Editing an antibody Fv against a YcfA-like protein

The starting design was an antibody Fv lying across a YcfA-like protein from Bacillota, with its heavy chain (HC) mainly on strands and loops and its light chain (LC) mainly along a helix. All structures and outcomes here were computed, and none was measured.

Target sequence: MLLGKWDKLIRDILSENKNLRFDDLSKALIKMGYKEYQPKSGGSHYTYRKEKCMPITLPKQQPMNKAYIELVSNAVKQYLETEG

Starting design: VH: DVQLQESGPSLVKPSQTLSLTCSVTGDSVLGDMISWIRKFPGNRLEYMGYVLDDGDAGYNPSLKSRISITRDTSKNQYYLDLNSVTTEDTATYYCANQPGEYWGQGTLVTVSA VL: DIVLTQSPATLSVTPGNSVSLSCRASQSVSNNLHWYQQKSHESPRLLIKYASNRESGIPSRFRGRGRGTRFRLSINSVETEDFGMYFCQQTYIENVTFGGGTKLEIK

In silico complex, binder last:
């Protein structure tokens, strides 16, 4: 069972809360086992990779575009089903 | 508004390299990951691979030895190169985001002597 | 590789009747299963993402359900514009795959 800040973060992400920030999504991905890679020269997005999974990219932006929130929300659903 | 458009030759000879361009217009998330998909005669779809904003790419293992997917950030363009083509590479080629909310119109490429 | 098997290969229906299309995955893909429609001479059109999320602009007669290895796309009261090919796609793993398709045709 997840308690405290993780439980709240999970609920916010699963509800696709429009106020989620880059740091919220990044923290969730890292806790779920994704490795974070800085943007390369010429790129504007952080890349999150986990073995055999589709990569997820996130820009540092506010407000966070809903498409990124949706991507992370589905990663959370996958995580909870298999590892959580 | 977001649009994708494929361009390139419609006829390529066997053993040559098939080179296609995907041009993206509109300010959106699409440039984060662009995928190439092809449809063979007989309505079979094959995912070929993707390229990310930073130029990292992932490829279908069946194509890995002869495929390259790249991008030019300044032009908002994405490229597919498929080496050593055969007639079995005849297909309609699409670029799309992932999941494919937006697709190009597709371009038919025929590989023939 | 995750193989997606769609059935039936061809489905004949009279407009106004309802149908259900099947997609079975060779291993669990969680909810990372998407449905596309492709009509003759058109690009694929996303209908349903993540098993059950209808894409904006898609009529409510299209409904997706399923999780894990078994998925269905239902079309209530099929209309003449619904005829064409339907494909499922999994994005659970990096090696993305499509099903072989179901052709929906007029009876």
């Amino acid at each position: 069972m997840l308690l405290g800040k993780w439980d709240k973060l999970i609920r916010d992400i699963l509800s696709e809360n429009k106020n989620l920030r880059f740091d919220d999504l990044s923290k969730a991905l890292i806790k779920m086992g994704y490795k974070e890679y800085q943007p390369k020269s010429g790129g504007s997005h952080y890349t999150y990779r986990k073995e055999k999974c589709m990569p997820i990219t996130l820009p540092k932006q506010q407000p966070m575009n809903k498409a990124y929130i949706e991507l992370v929300s589905n990663a959370v659903k996958q995580y909870l089903e298999t590892e959580g | 508004d977001v649009q994708l458009q494929e361009s390139g030759p419609s006829l390529v000879k066997p053993s040559q390299t098939l080179s296609l361009t995907c041009s993206v217009t509109g300010d959106s998330v699409l440039g984060d990951m662009i995928s190439w998909i092809r449809k063979f005669p007989g309505n079979r779809l094959e995912y070929m691979g993707y390229v990310l904003d930073d130029g990292d790419a992932g490829y279908n293992p069946s194509l890995k030895s002869r495929i390259s997917i790249t991008r030019d950030t300044s032009k908002n363009q994405y490229y597919l190169d498929l080496n050593s083509v055969t007639t079995e590479d005849t297909a309609t080629y699409y670029c799309a985001n992932q999941p494919g909310e937006y697709w190009g119109q597709g371009t038919l490429v025929t590989v023939s002597a | 590789d995750i193989v997606l098997t769609q059935s039936p290969a061809t489905l004949s229906v009279t407009p106004g009747n309802s149908v259900s299309l099947s997609c079975r995955a060779s291993q669990s893909v969680s909810n990372n299963l998407h449905w596309y429609q492709q009509k003759s001479h058109e690009s694929p059109r996303l209908l349903i993402k993540y098993a059950s999320n209808r894409e904006s602009g898609i009529p409510s007669r299209f409904r997706g359900r399923g999780r894990g290895t078994r998925f269905r796309l239902s079309i209530n009261s099929v209309e003449t514009e619904d005829f064409g090919m339907y494909f499922c796609q999994q994005t659970y793993i990096e090696n993305v795959t499509f099903g072989g398709g179901t052709k929906l045709e007029i009876k």

Numbering is sequential along each chain, and residues without an HC or LC label are the target's. HC CDR2 covered the patch around H45, T47 and R49, both chains met at M54, and the LC followed the helix from E70 to E81. Each trial edited the incumbent, the best design so far, and was compared with it.

Trial 1 combined HC M33Y with LC N31K/E94W. HC M33 lay against M54 and P55, LC N31 hydrogen-bonded to N74, and LC E94 contacted R49, K52 and M54. The set was predicted to be very harmful. The tyrosine added a bond to the P55 backbone, but the lysine found no lasting partner and the tryptophan gave up the R49 salt bridge. Lysine may have been unwelcome so near K77.

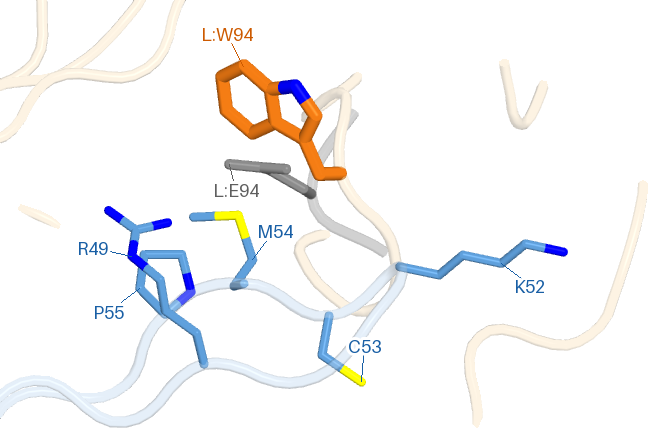
LC E94W beside R49, K52 and M54, with the old side chain gray, the new one orange and target residues blue. Dashes in these pictures mark polar contacts in a single prediction; a bond that most other predictions lack is treated as absent in the text.

Trial 2 made HC V29D and LC S30T/I93R. HC V29 grazed Y68, LC S30 hydrogen-bonded to E81, and LC I93 brushed K52 and M54. These edits were predicted to be harmless but no improvement, so the incumbent stayed. The threonine rested on Q78 and E81, the arginine lay along K52, and the aspartate remained peripheral. The E81 hydrogen bond looked replaceable.

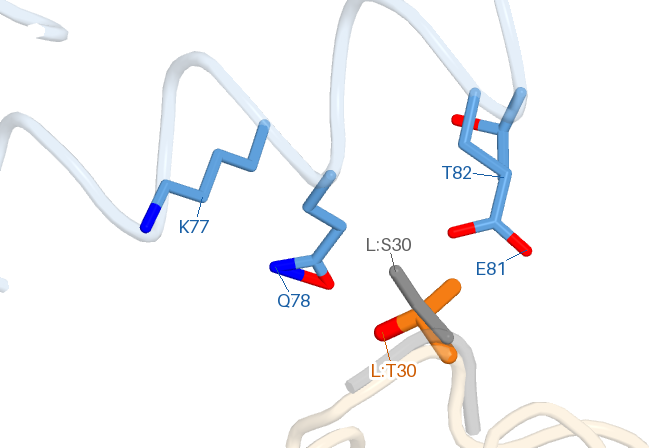
LC S30T near Q78 and E81.

Trial 3, LC S30D/N31D/V96I, changed the hydrogen-bond partners of E81 and N74 and a valine touching M54. It came out far behind in the prediction, with no reliable placement of the binder. Adjacent carboxylates near E81 could have been repelled, though the isoleucine's part is unknown.

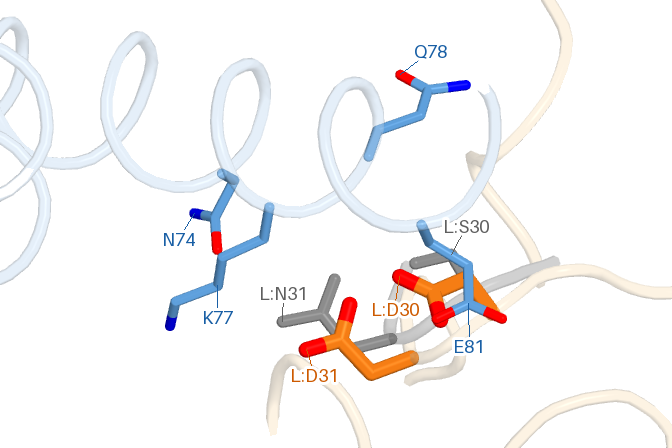
LC S30D/N31D with N74, K77 and E81.

In trial 4, LC S28N/Y50A/I93K, the serine had no lasting contact, the tyrosine covered E70 and N74, and the isoleucine was marginal. The prediction put this far behind. The alanine only grazed A67, the other new residues added little, and LC N31 lost its N74 bond. Stripping the ring down to a methyl probably left the helix poorly supported.

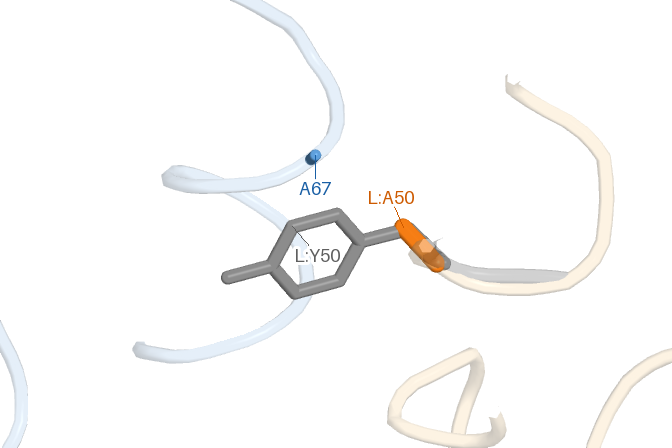
LC Y50A near A67, with the old binder overlaid on the new pose.

Trial 5 paired HC Y50F/L52F with LC S30I. HC Y50 bonded to R49 and touched P55, HC L52 sat on P55 and T57, and LC S30 bonded to E81. The combination was predicted to be very harmful, and no trustworthy pose emerged. Crowding at HC 52 and the loss of hydroxyl groups are possible, unconfirmed causes.

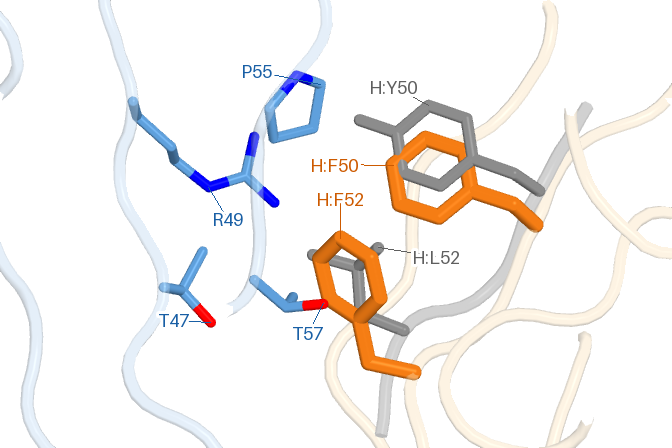
HC Y50F/L52F with T47, R49, P55 and T57.

Trial 6 was HC D32P/L52F/D54E. HC D32 hydrogen-bonded to H45 and Y68, HC L52 covered P55 and T57, and HC D54 touched K40 and bonded to T47. The design came out far behind in the prediction. Proline kept only a Y68 contact, phenylalanine also reached T47, and glutamate held T47 but left K40. HC D53 lost its bonds to the S44 and H45 backbone, suggesting that bulkier neighbours had displaced it.

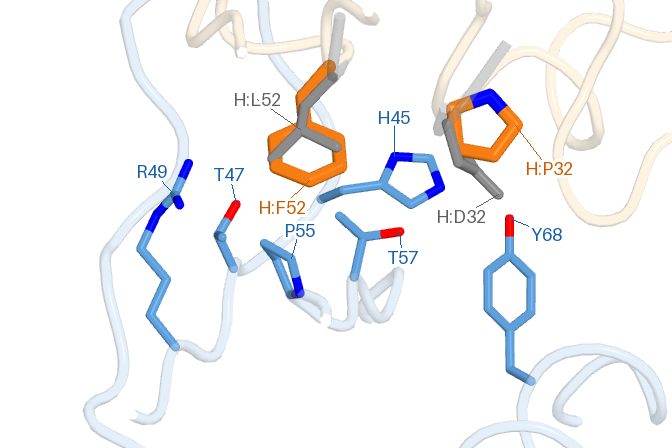
HC D32P/L52F among H45, T47, P55, T57 and Y68.

Trial 7 brought together HC Y50K and LC S30N/Y92F, at residues contacting R49 and P55, E81, and Q78 respectively. It was predicted to be strongly harmful. Both new LC residues kept those partners, but the lysine retained only P55, and HC M33 came away from M54 and P55. A positive charge near R49 may have unsettled this central patch.

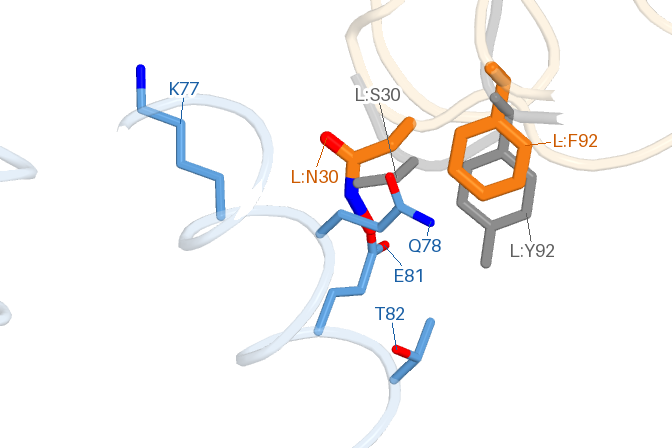
LC S30N/Y92F beside Q78 and E81.

Trial 8 made HC D56Y and LC S30T/N32S. HC D56 formed salt bridges with K40 and R49, LC S30 bonded to E81, and LC N32 only skimmed Q78. This came out ahead in the prediction and became the incumbent, carrying all three edits forward. The tyrosine lay against R49, HC D54 took over the R49 salt bridge, and HC Y50 lost its bond there. The threonine touched E81 and the serine hydrogen-bonded to Q78. An aromatic face beside a carboxylate plausibly suited the arginine, although no edit was isolated.

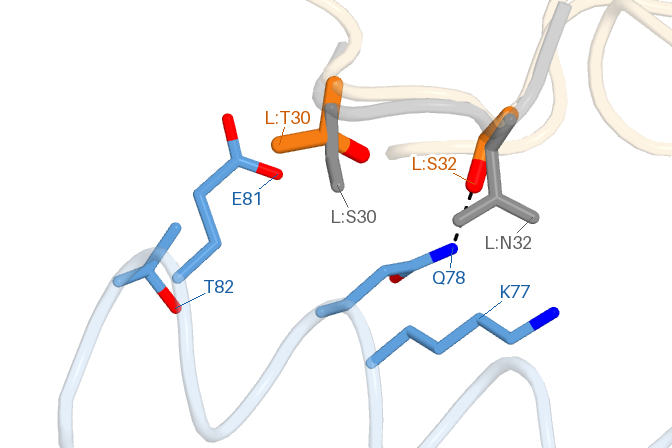
LC S30T/N32S beside Q78 and E81.

Trial 9 combined HC D32S/D54S with LC S32Y. HC D32 bonded to H45 and Y68, HC D54 engaged K40, T47 and R49, and LC S32 bonded to Q78. The prediction placed it far behind. HC S32 switched to T57 and the tyrosine spread over N74, A75 and Q78, but HC S54 made only faint contact. Removing the carboxylate that now paired with R49 was a likely cost.

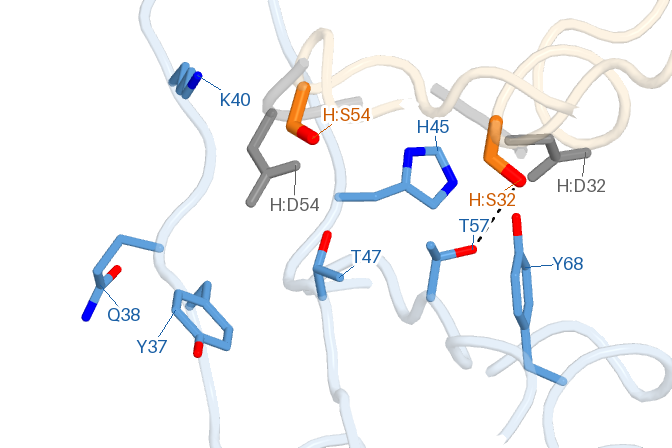
HC D32S/D54S with K40, H45, T47, T57 and Y68.

Trial 10 made HC P99L and LC N31Q/E94A. The proline rested on A67 and L71, the asparagine bonded to N74, and the glutamate shared a backbone hydrogen bond with K52. The set was predicted to be helpful and became the new incumbent. Leucine kept the same nonpolar partners, while alanine preserved the backbone bond and touched M54. Glutamine bonded to both the side chain and backbone of N74 and reached K77, so a longer neutral amide may have fitted the helix better.

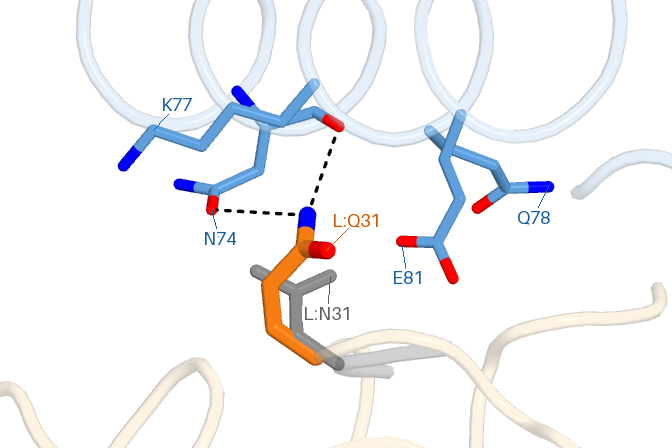
LC N31Q beside N74 and K77.

Trial 11 tried HC Y56H/L99T and LC Y50T, replacing residues that lay on R49, on A67 and L71, and on E70 and N74. It came out level in the prediction and was not kept. Histidine stayed on R49, HC T99 scarcely reached A67, and LC T50 still touched N74. The contacts thinned, which does not explain the unchanged result, but a ring at LC 50 was apparently optional.

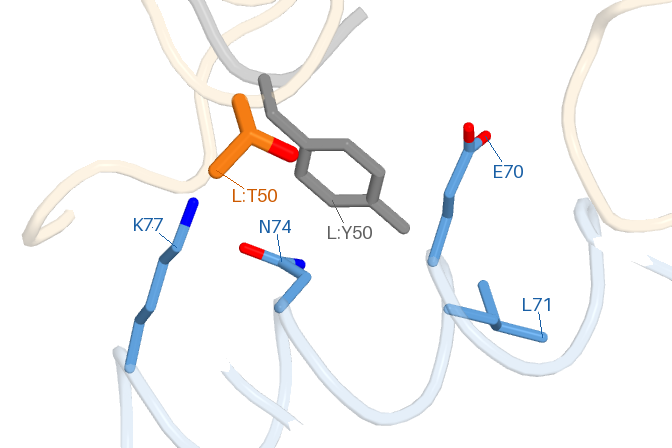
LC Y50T near E70 and N74.

Trial 12 was HC L52I with LC K49L/Y50H. HC L52 contacted T47, R49 and P55, LC K49 formed a salt bridge with E70, and LC Y50 covered E70 and N74. The edits were predicted to be harmful. Isoleucine traded R49 for T57, leucine touched E70 without balancing its charge, and histidine bonded to N74 while LC Q31 lost a bond there. The missing salt bridge or competition for N74 could have been responsible.

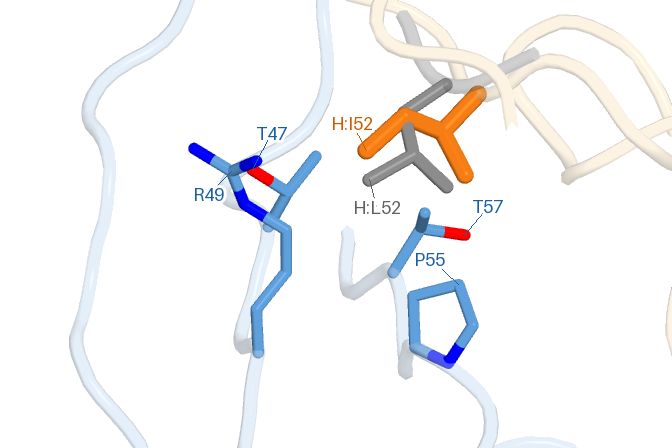
HC L52I among T47, R49, P55 and T57.

Trial 13 joined HC S28P to LC S28R/V96A. HC S28 brushed Y68, LC S28 had no regular partner, and LC V96 touched M54. The changes were predicted to be harmless, without displacing the incumbent. Arginine gained a salt bridge with E81, proline made no lasting contact, and alanine drew back from M54. Gains and losses may have cancelled.

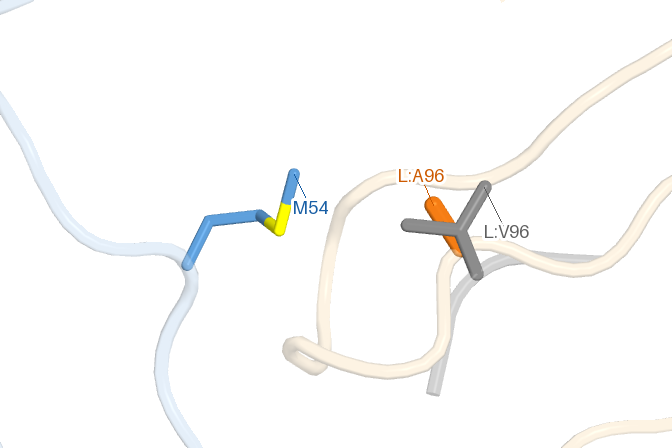
LC V96A next to M54.

Trial 14, LC Y50F/N53S/V96F, altered a ring over E70 and N74, a hydrogen-bond partner of E70, and the valine on M54. The prediction called it even, and the incumbent remained. LC F50 added L71, serine kept the E70 bond, and LC F96 extended to P55. HC Q98 and LC Y92 lost hydrogen bonds, perhaps offsetting the extra packing.

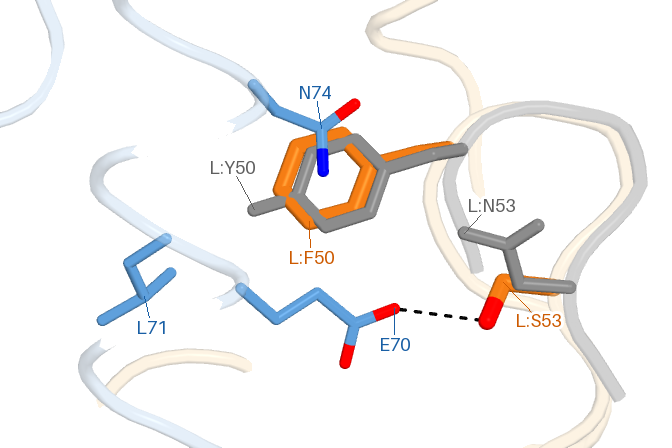
LC Y50F/N53S beside E70, L71 and N74.

Trial 15 made HC D32G and LC N53T/I93R. HC D32 bonded to H45 and Y68, LC N53 bonded to E70, and LC I93 skimmed K52 and M54. It came out ahead in the prediction and took over as incumbent. Glycine and threonine made little contact, and arginine lay along K52. However, the HC V29 backbone now bonded to Y68, and HC D53 gained bonds to H45 and the K40 backbone. Glycine may have let the loops settle closer, which proline and serine might not have allowed.

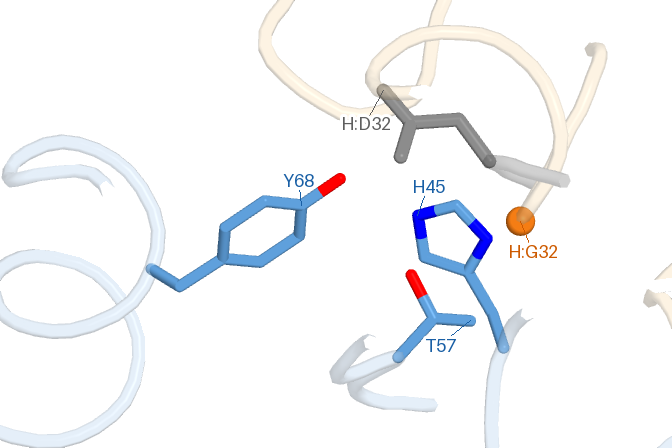
HC D32G near H45, T57 and Y68.

Trial 16 was HC V29D/M33Y/L52D. The valine's backbone bonded to Y68, the methionine lay on M54 and P55, and the leucine covered T47, R49 and P55. The design came out behind in the prediction. HC D29 bonded to Q61 instead, the tyrosine kept the methionine's partners, and HC D52 formed a salt bridge with R49 but left P55. HC D54 lost T47, suggesting that the nearby carboxylates interfered with each other.

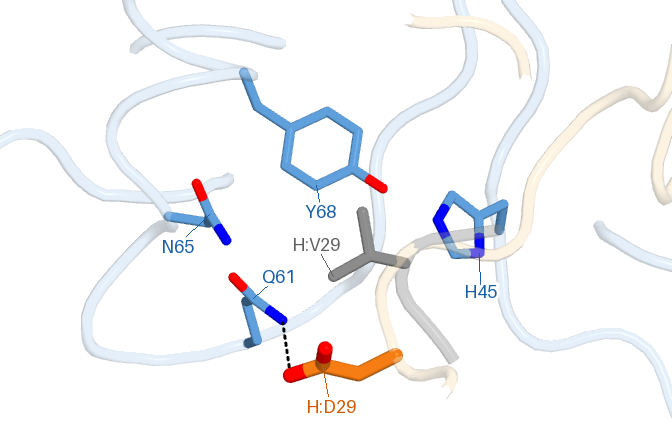
HC V29D near Q61, N65 and Y68.

The best design overall came from trial 15 and carried HC D32G/D56Y/P99L and LC S30T/N31Q/N32S/N53T/I93R/E94A. It came out far ahead of the start in the prediction, with a confidently modelled interface.

Final design: VH: DVQLQESGPSLVKPSQTLSLTCSVTGDSVLGGMISWIRKFPGNRLEYMGYVLDDGYAGYNPSLKSRISITRDTSKNQYYLDLNSVTTEDTATYYCANQLGEYWGQGTLVTVSA VL: DIVLTQSPATLSVTPGNSVSLSCRASQSVTQSLHWYQQKSHESPRLLIKYASTRESGIPSRFRGRGRGTRFRLSINSVETEDFGMYFCQQTYRANVTFGGGTKLEIK

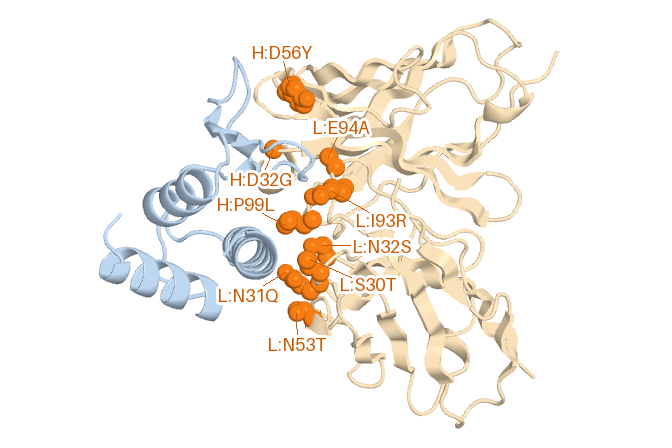
The whole final complex, with the target pale blue, the binder pale orange and side chains that differ from the start as orange spheres.

On the target's strands and loops, the predictions favor aspartate at HC 53 for the K40 to H45 loop, aspartate at HC 54 for T47 and R49, and a ring at HC 56 against R49. They favor leucine at HC 52, tyrosine at HC 50 and methionine at HC 33 around P55, with glycine at HC 32 and alanine at LC 94. Along the helix, they favor neutral polar side chains at LC 30 to 32 facing E81, N74 and Q78, with LC K49 and LC R67 balancing E70 and E81. LC Y92 covered Q78 and HC L99 covered L71.

The predictions argue against charges at LC 31, alanine at LC 50, and replacing HC M33, Y50, L52 or D54 with the residues tried. Because edits always came in groups, these preferences are inferences from combinations.